Client: The target is a PqqD family protein from Enterococcus, with this sequence: MKLNKAISYEKLGNTIYLSSDEGIFLLENEVATYIFDLLTKEQTIKEIKLKVKEKFSHANELTKEGTDLFIENFLTDLSKRSIVC

The starting binder is a nanobody of 123 residues: EVQLVESGGGLVQPGGSLRLSCAASGFTLSGGDIIGWVRRAPGKGEELVAYIYQARGSTWYADSVKGRFTISADISKNTAYLQMNSLRVEDTAVYYCARMALLGGGGSERPYWGQGTLVTVSS

The two are predicted to dock like this:
């Protein structure tokens, strides 16, 4: 999956502004903004999970499961809104 | 049923001022809403001009308008405003009010667009 070519975006410091036919969105979460940057190139969900865990260095098994759930929900939300394809 | 209606556009000389209004209906504007102004000039893409998120005490302005434009909201009138001062020819555009959605935070409102109001800055 990767960013839909039809969206426009701009980084506003730690916030990302997105504009699409679906509307206008803000993205303020540090993990979510990192995932968004990964999606400028083709990625699998497995690759995204591994890169997020490496970048944010969690050693806790519970934290690992919470991170996976966040990633899955976030990517589903992006797909539902046609931000990724 | 949910609507945002822009008004206050018109023809103005360079250096002049205009105040745009964004009246909300079908929902009650609150400090938890994120209201933004986006403009589209002829032959150019969309540009985010400003947004306000009162629940976080946040406003943001594009560098092209910073110091000249002020966004505000009057919850009692269910209306957001964009005060535009020291207008320049390059500010000529259709201005759209929008309720913006927050991603990655768990909850988000459905985004909406108004139909736009034309601002023409010309001598």

What does the site look like?

Consultant: It centres on a target strand carrying Ile24, Phe25, Leu26 and Leu27, followed by the acidic Glu28. Leu12, Tyr17 and Ser19 lie in nearby strands, while a helix contributes Phe70, Phe74, Asp77 and Arg81. All structures and binding outcomes here are computed predictions, not experimental measurements. Numbering runs sequentially along each chain and follows no antibody scheme.

Client: What happens with L102Y, in CDR3?

Consultant: Predicted binding is unchanged, so the starting design remains the parent, meaning the best design so far. Neither version can be placed reliably on the target, which leaves no contacts to compare.

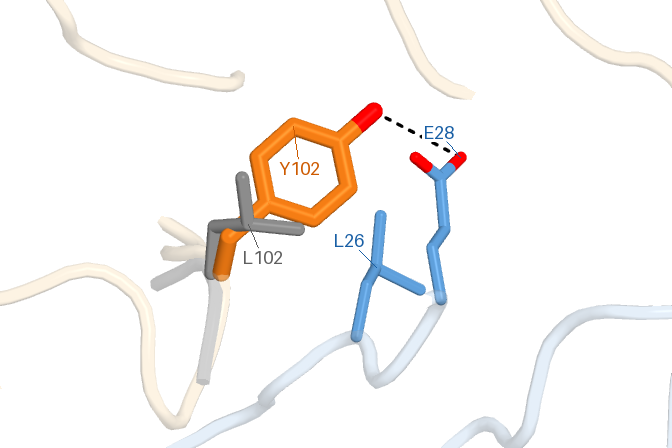
Close-up of L102Y with target Leu26 and Glu28, showing the old side chain in gray, the new one in orange and the target's residues in blue. In every panel, a dashed line is a polar contact in that particular model; a bond that most other predictions lack is treated as absent in the text.

Client: And A101N, next door?

Consultant: That is predicted to be deleterious and is dropped. The binding mode is uncertain with either the small alanine or the polar asparagine, so contacts cannot explain the loss.

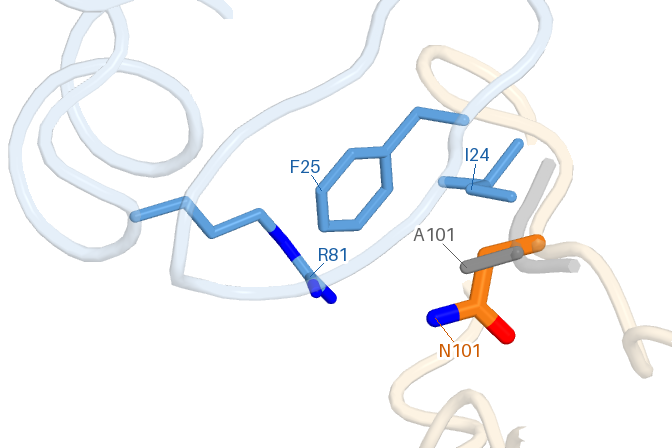
Close-up of A101N with target Ile24, Phe25 and Arg81.

Client: What about A101V/S108D, both in CDR3?

Consultant: Predicted binding is greatly improved, and this candidate becomes the parent. The nanobody now has a defined position. The backbone of its Val101 hydrogen-bonds to the backbone of target Ile24 and Leu26, while the side chain rests against target Phe25. Valine favors extended conformations, which may suit this strand-like pairing. Binder Asp108 only grazes target Arg81, but the mutations arrive together, so neither gets sole credit.

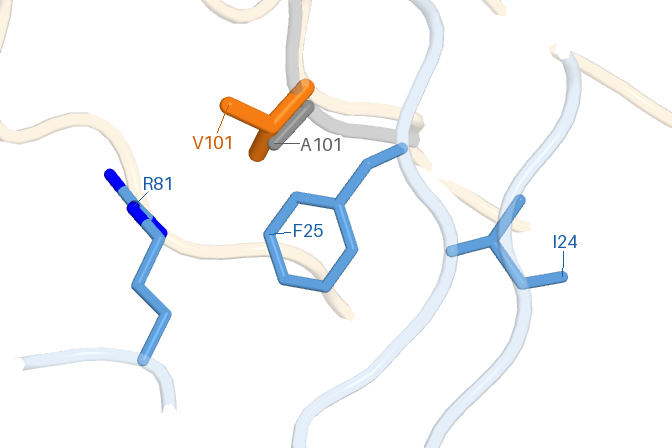
Close-up of A101V with target Ile24, Phe25 and Arg81.

Client: How does Y51K/R56N/L102I/L103W compare with that parent?

Consultant: It is predicted to bind far worse, and the defined position is lost. In the parent's CDR2, Tyr51 lies against target Leu26 and Arg56 forms a salt bridge with target Glu28. In CDR3, Leu102 touches both those target residues, and Leu103 nestles among target Phe25, Leu27, Arg81 and Ile83. With so much disturbed at once, no single mutation can be blamed.

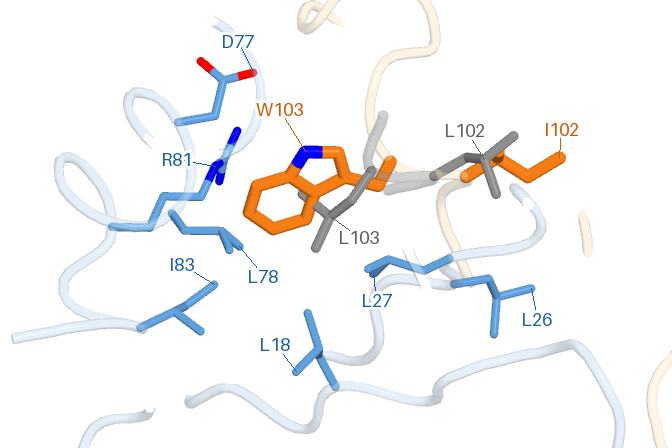
Close-up of L103W/L102I with target residues including Leu26, Leu27, Arg81 and Ile83.

Client: And Y51W/Y53F/L102Y/L103D?

Consultant: Predicted binding is sharply reduced, with no reliable placement. The parent's Tyr53, in CDR2, only brushes target Glu28, whereas the other three positions make close contacts. Putting a charged aspartate into the largely hydrophobic surroundings of binder Leu103 is plausibly costly, though this candidate does not isolate it.

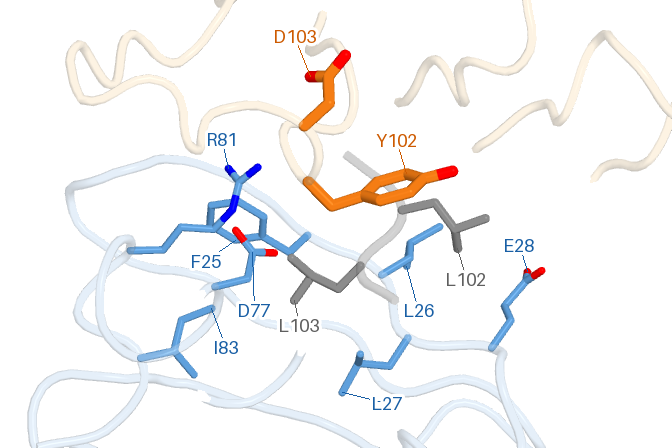
Close-up of L103D/L102Y, overlaid on the parent's pose, with target residues including Phe25, Leu26, Glu28 and Ile83.

Client: What does V101Y do by itself?

Consultant: It is predicted to be deleterious, so valine stays. Tyrosine keeps the backbone hydrogen bonds and the contact with target Phe25, and binder Asp108 even gains a salt bridge to target Lys80. The contacts therefore do not explain the loss, although a compact side chain may simply fit more comfortably.

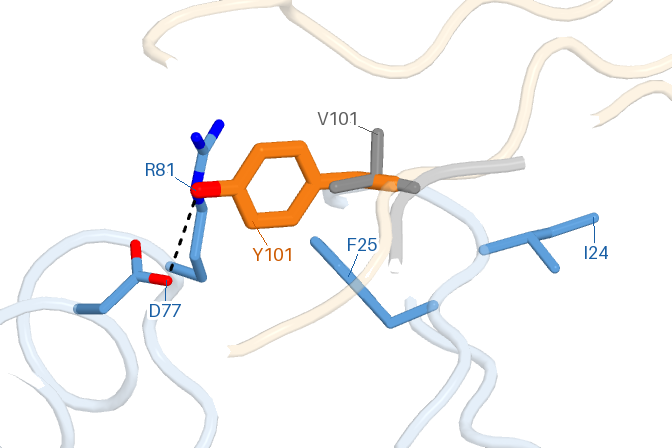
Close-up of V101Y with target Ile24, Phe25, Asp77 and Arg81.

Client: How about I34A/Y51V/A98G/E109Q?

Consultant: This candidate is predicted to bind much worse and has no settled position. In the parent, Ile34 of CDR1 and Tyr51 both press against target Leu26, Ala98 lightly touches target Ile24, and Glu109 has a backbone hydrogen bond with target Arg81. Shrinking two side chains around target Leu26 may leave it poorly covered, but the four effects cannot be separated.

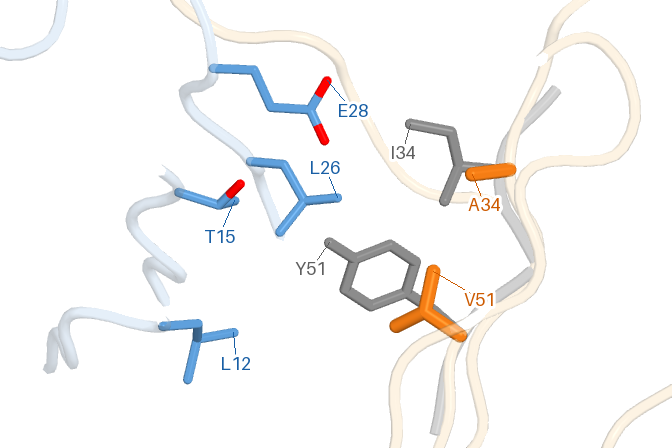
Close-up of Y51V/I34A, overlaid on the parent's pose, with target Leu12, Thr15, Leu26 and Glu28.

Client: What is the outcome for G104A, in CDR3?

Consultant: It is predicted to be beneficial and is carried forward. Glycine hardly reaches target Phe70 and Phe74, while alanine sits against both. The added methyl group probably fills a little hydrophobic space beside these aromatic rings, and it may also make the loop less flexible.

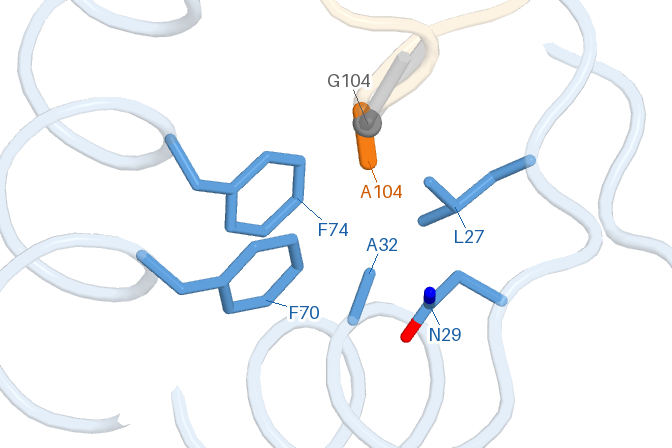
Close-up of G104A with target Leu27, Asn29, Ala32, Phe70 and Phe74.

Client: And Y51R/V101T/L103I/E109Y on that parent?

Consultant: Predicted binding is greatly reduced, and the placement becomes uncertain. The parent's Tyr51 now hydrogen-bonds to target Glu28 as well as touching target Leu26. Its Val101 and Leu103 meet target Phe25, and its Glu109 bonds to target Arg81. Threonine resembles valine in shape but brings a hydroxyl to a hydrophobic contact, which is one possible cause among several.

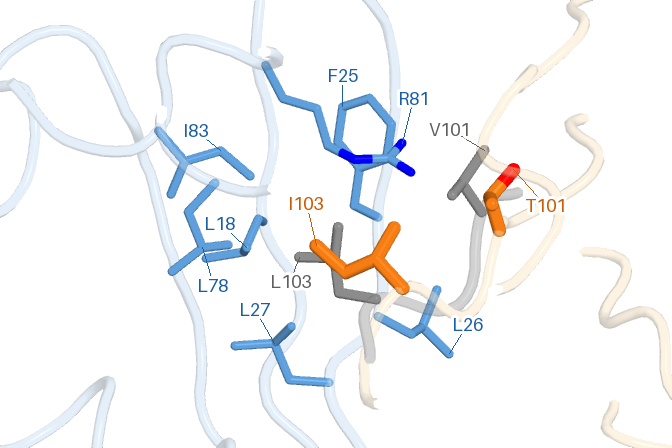
Close-up of L103I/V101T with target residues including Phe25, Leu26, Arg81 and Ile83.

Client: What about Y51S/V101L?

Consultant: The pair is predicted to be strongly deleterious, leaving no dependable binding mode. Serine is probably too short to replace tyrosine against target Leu26 and Glu28. Leucine is hydrophobic, but lacks the branching next to the backbone that may help valine pair with the target strand. Either or both could be responsible.

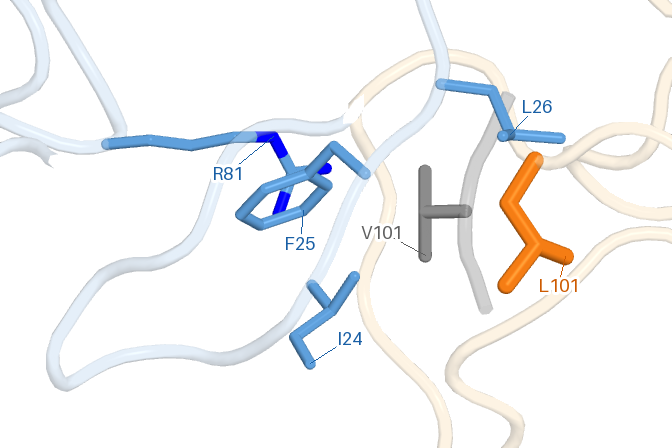
Close-up of V101L with target Ile24, Phe25, Leu26 and Arg81.

Client: How does P111Y, late in CDR3, fare?

Consultant: It is predicted to bind far worse, so proline stays. Proline lies against target Gly23 and Phe25, whereas tyrosine meets Gly23 and Ile24. Elsewhere, binder Leu103 loses target Ile83, and binder Glu109 trades its backbone hydrogen bond with target Arg81 for packing and a salt bridge. This suggests that the small, rigid proline helps hold the loop in shape.

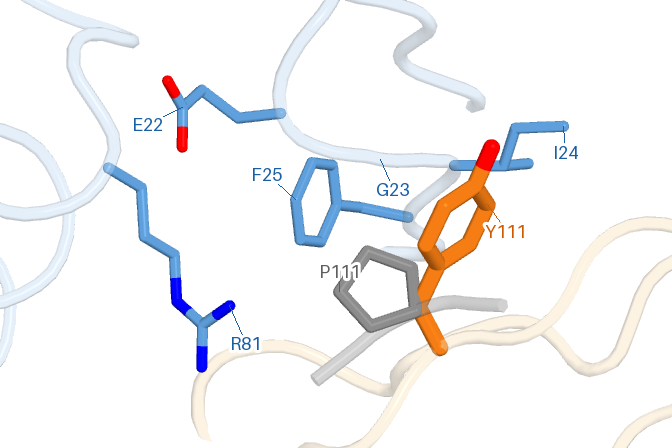
Close-up of P111Y with target Glu22, Gly23, Ile24, Phe25 and Arg81.

Client: And Y51F/L103I?

Consultant: Predicted binding is greatly reduced, although the nanobody still docks. Its Phe51 touches target Leu12 instead of Leu26, and has no hydroxyl to bond with target Glu28. Its Ile103 keeps the backbone bond to target Leu26 and the Phe25 contact, but exchanges target Arg81 and Ile83 for Leu27, Phe74 and Leu78. Even conservative mutations can rearrange an interface, though their separate costs are unknown here.

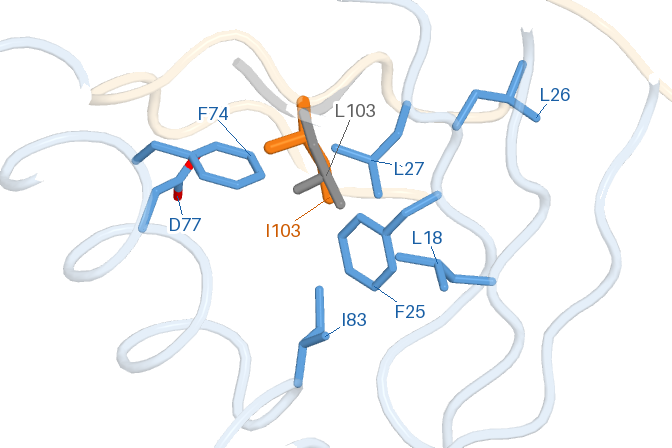
Close-up of L103I with target residues including Phe25, Leu27, Phe74 and Ile83.

Client: What happens with G32S/M100I/G107S/E109D?

Consultant: Predicted binding is improved, and all four enter the parent. In CDR3, Ile100 keeps methionine's contacts with target Ile24 and Leu26 while swapping Tyr17 for Phe25. Binder Ser107 makes a backbone hydrogen bond with target Arg81, which glycine only skimmed, and Asp109 preserves the one glutamate had. Binder Leu103 also gains target Leu18, while Ser32 in CDR1 has no lasting contact. A closer fit to the strand and the added bond are both plausible reasons, but neither is isolated.

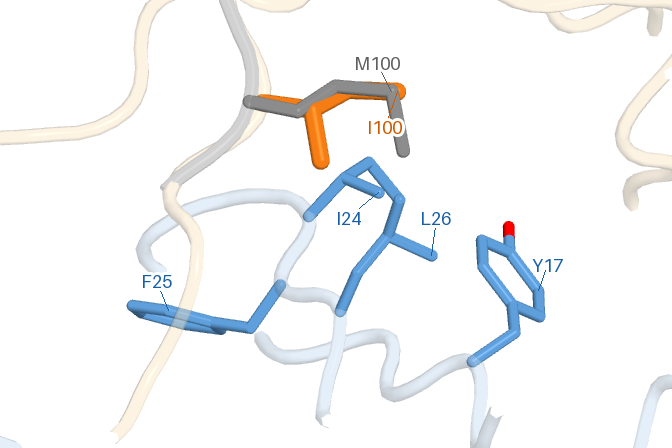
Close-up of M100I with target Tyr17, Ile24, Phe25 and Leu26.

Client: What about L29I, in CDR1?

Consultant: It is predicted to be neutral and is not kept. Neither side chain consistently touches the target, so there is little at the interface for this swap to alter.

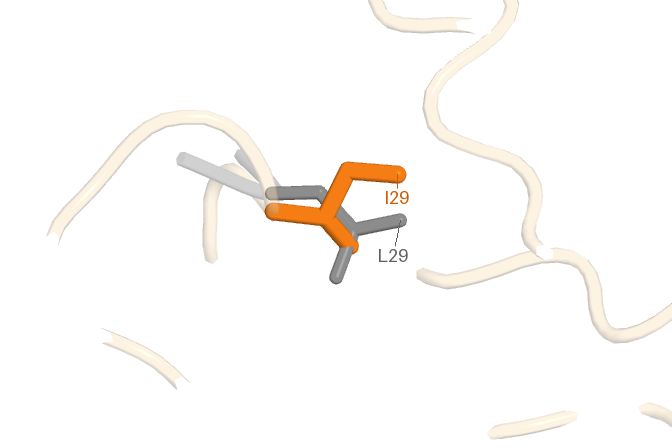
Close-up of L29I, with no target residue near enough to be drawn.

Client: And S58K, in CDR2?

Consultant: Predicted binding is essentially unchanged, so the parent keeps serine. Lysine forms a salt bridge with target Glu28, where serine has no steady contact. That may add little because binder Arg56 already pairs with the same glutamate, or because ordering and desolvating a lysine offsets the gain.

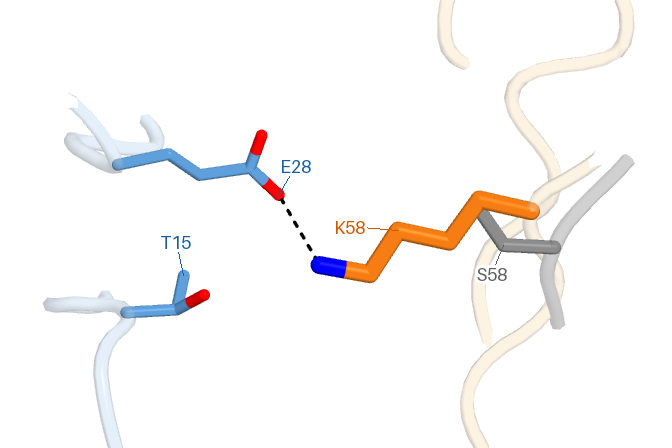
Close-up of S58K with target Thr15 and Glu28.

Client: What does I100W do?

Consultant: It is predicted to be strongly deleterious, and the complex is no longer well defined. Isoleucine fits against target Ile24, Phe25 and Leu26 at the centre of the interface. Tryptophan is probably too bulky for a space that accepts methionine or isoleucine.

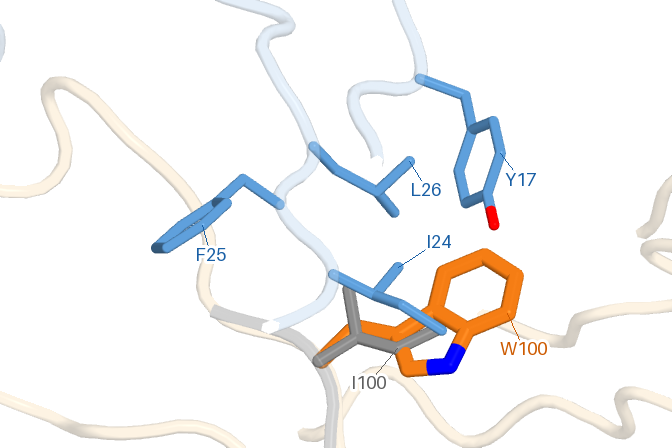
Close-up of I100W with target Tyr17, Ile24, Phe25 and Leu26.

Client: How about G105T, in CDR3?

Consultant: This candidate is predicted to bind better and becomes the parent. The contacts do not explain why: neither residue steadily touches the target, and binder Leu103 loses its contact with target Leu18. Threonine might restrict a flexible loop, but that is conjecture.

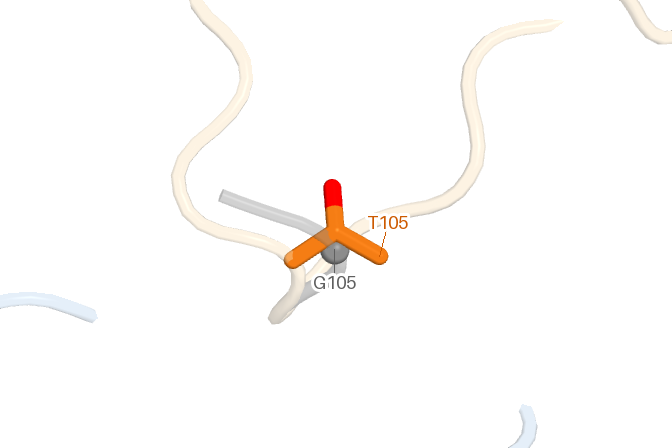
Close-up of G105T, with no target residue near enough to be drawn.

Client: And V101N?

Consultant: Predicted binding is sharply reduced, and no reliable placement remains. Valine supplies backbone pairing with target Ile24 and Leu26 and a hydrophobic surface for target Phe25. Asparagine is polar and less inclined to form strands, so it probably serves both roles poorly, in keeping with the earlier A101N result.

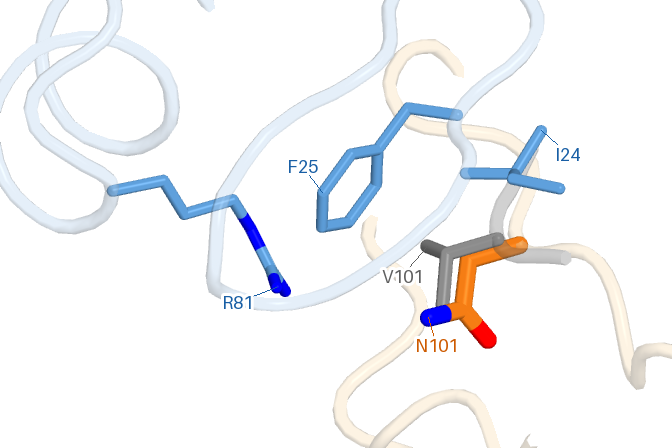
Close-up of V101N with target Ile24, Phe25 and Arg81.

Client: What about Y51W/I100W?

Consultant: It is predicted to bind far worse, with no defined position. The parent's Tyr51 and Ile100 both touch target Leu26, and two tryptophans may crowd that area. Since I100W alone causes a large predicted loss, this says little about Y51W.

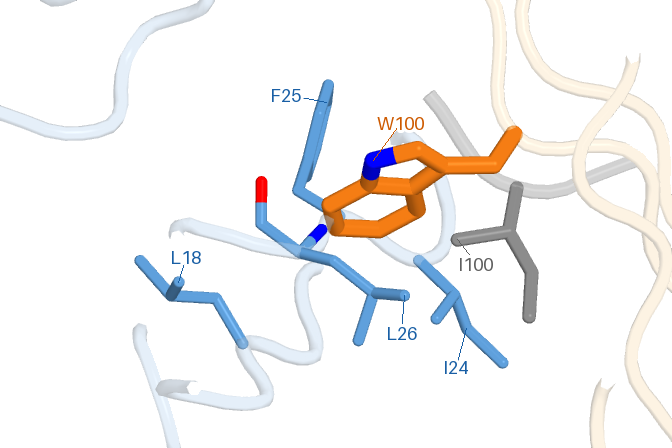
Close-up of I100W, overlaid on the parent's pose, with target Leu18, Ile24, Phe25 and Leu26.

Client: Which design is best overall?

Consultant: The one carrying G32S/M100I/A101V/G104A/G105T/G107S/S108D/E109D: EVQLVESGGGLVQPGGSLRLSCAASGFTLSGSDIIGWVRRAPGKGEELVAYIYQARGSTWYADSVKGRFTISADISKNTAYLQMNSLRVEDTAVYYCARIVLLATGSDDRPYWGQGTLVTVSS

It is predicted to bind far better than the start, with a confidently modelled interface. CDR3 pairs with the target strand and reaches the helix. The framework also takes part: its Val38 and Trp113 meet target Ile24, its Leu48 lies against target Tyr17, and its Glu46 hydrogen-bonds to target Tyr17 and Ser19. Trp60 in CDR2 covers target Leu12.

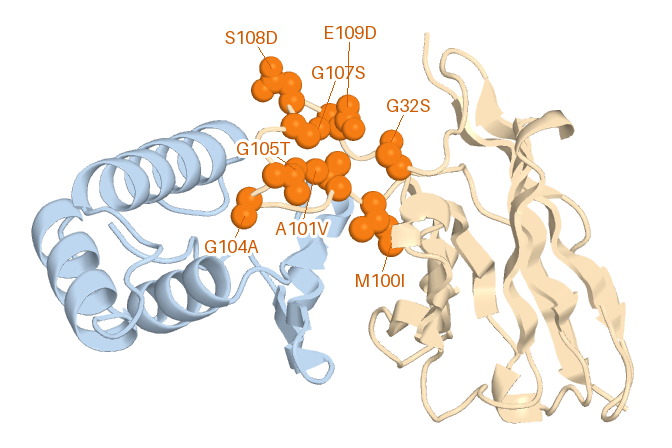
The whole final complex, with the target in pale blue, the binder in pale orange and the side chains that differ from the start as orange spheres.

Client: So what does this target want from a binder?

Consultant: The predictions favor a CDR3 that pairs its backbone with target Ile24 and Leu26 and surrounds target Phe25 with modestly sized hydrophobic side chains, here Ile100, Val101, Leu103 and Pro111. They also favor alanine over glycine at binder position 104, facing target Phe70 and Phe74, and threonine over glycine at 105. Binder Ile34, Tyr51 and Leu102 cover target Leu26. Among the polar contacts, binder Arg56 pairs with target Glu28, and binder Ser107 and Asp109 make backbone hydrogen bonds with target Arg81.

The predictions argue against large aromatics at binder positions 100, 101 and 111, and against asparagine at 101. Keeping binder Tyr51 and Leu103 looks prudent, since every candidate altering them is predicted to bind far worse, though neither is ever changed alone. Binder Asp108 sits near the like-charged target Asp77, so its own value is uncertain. Added salt bridges bring no predicted gain in the single mutants that form them, which suggests putting backbone pairing and a close hydrophobic fit first.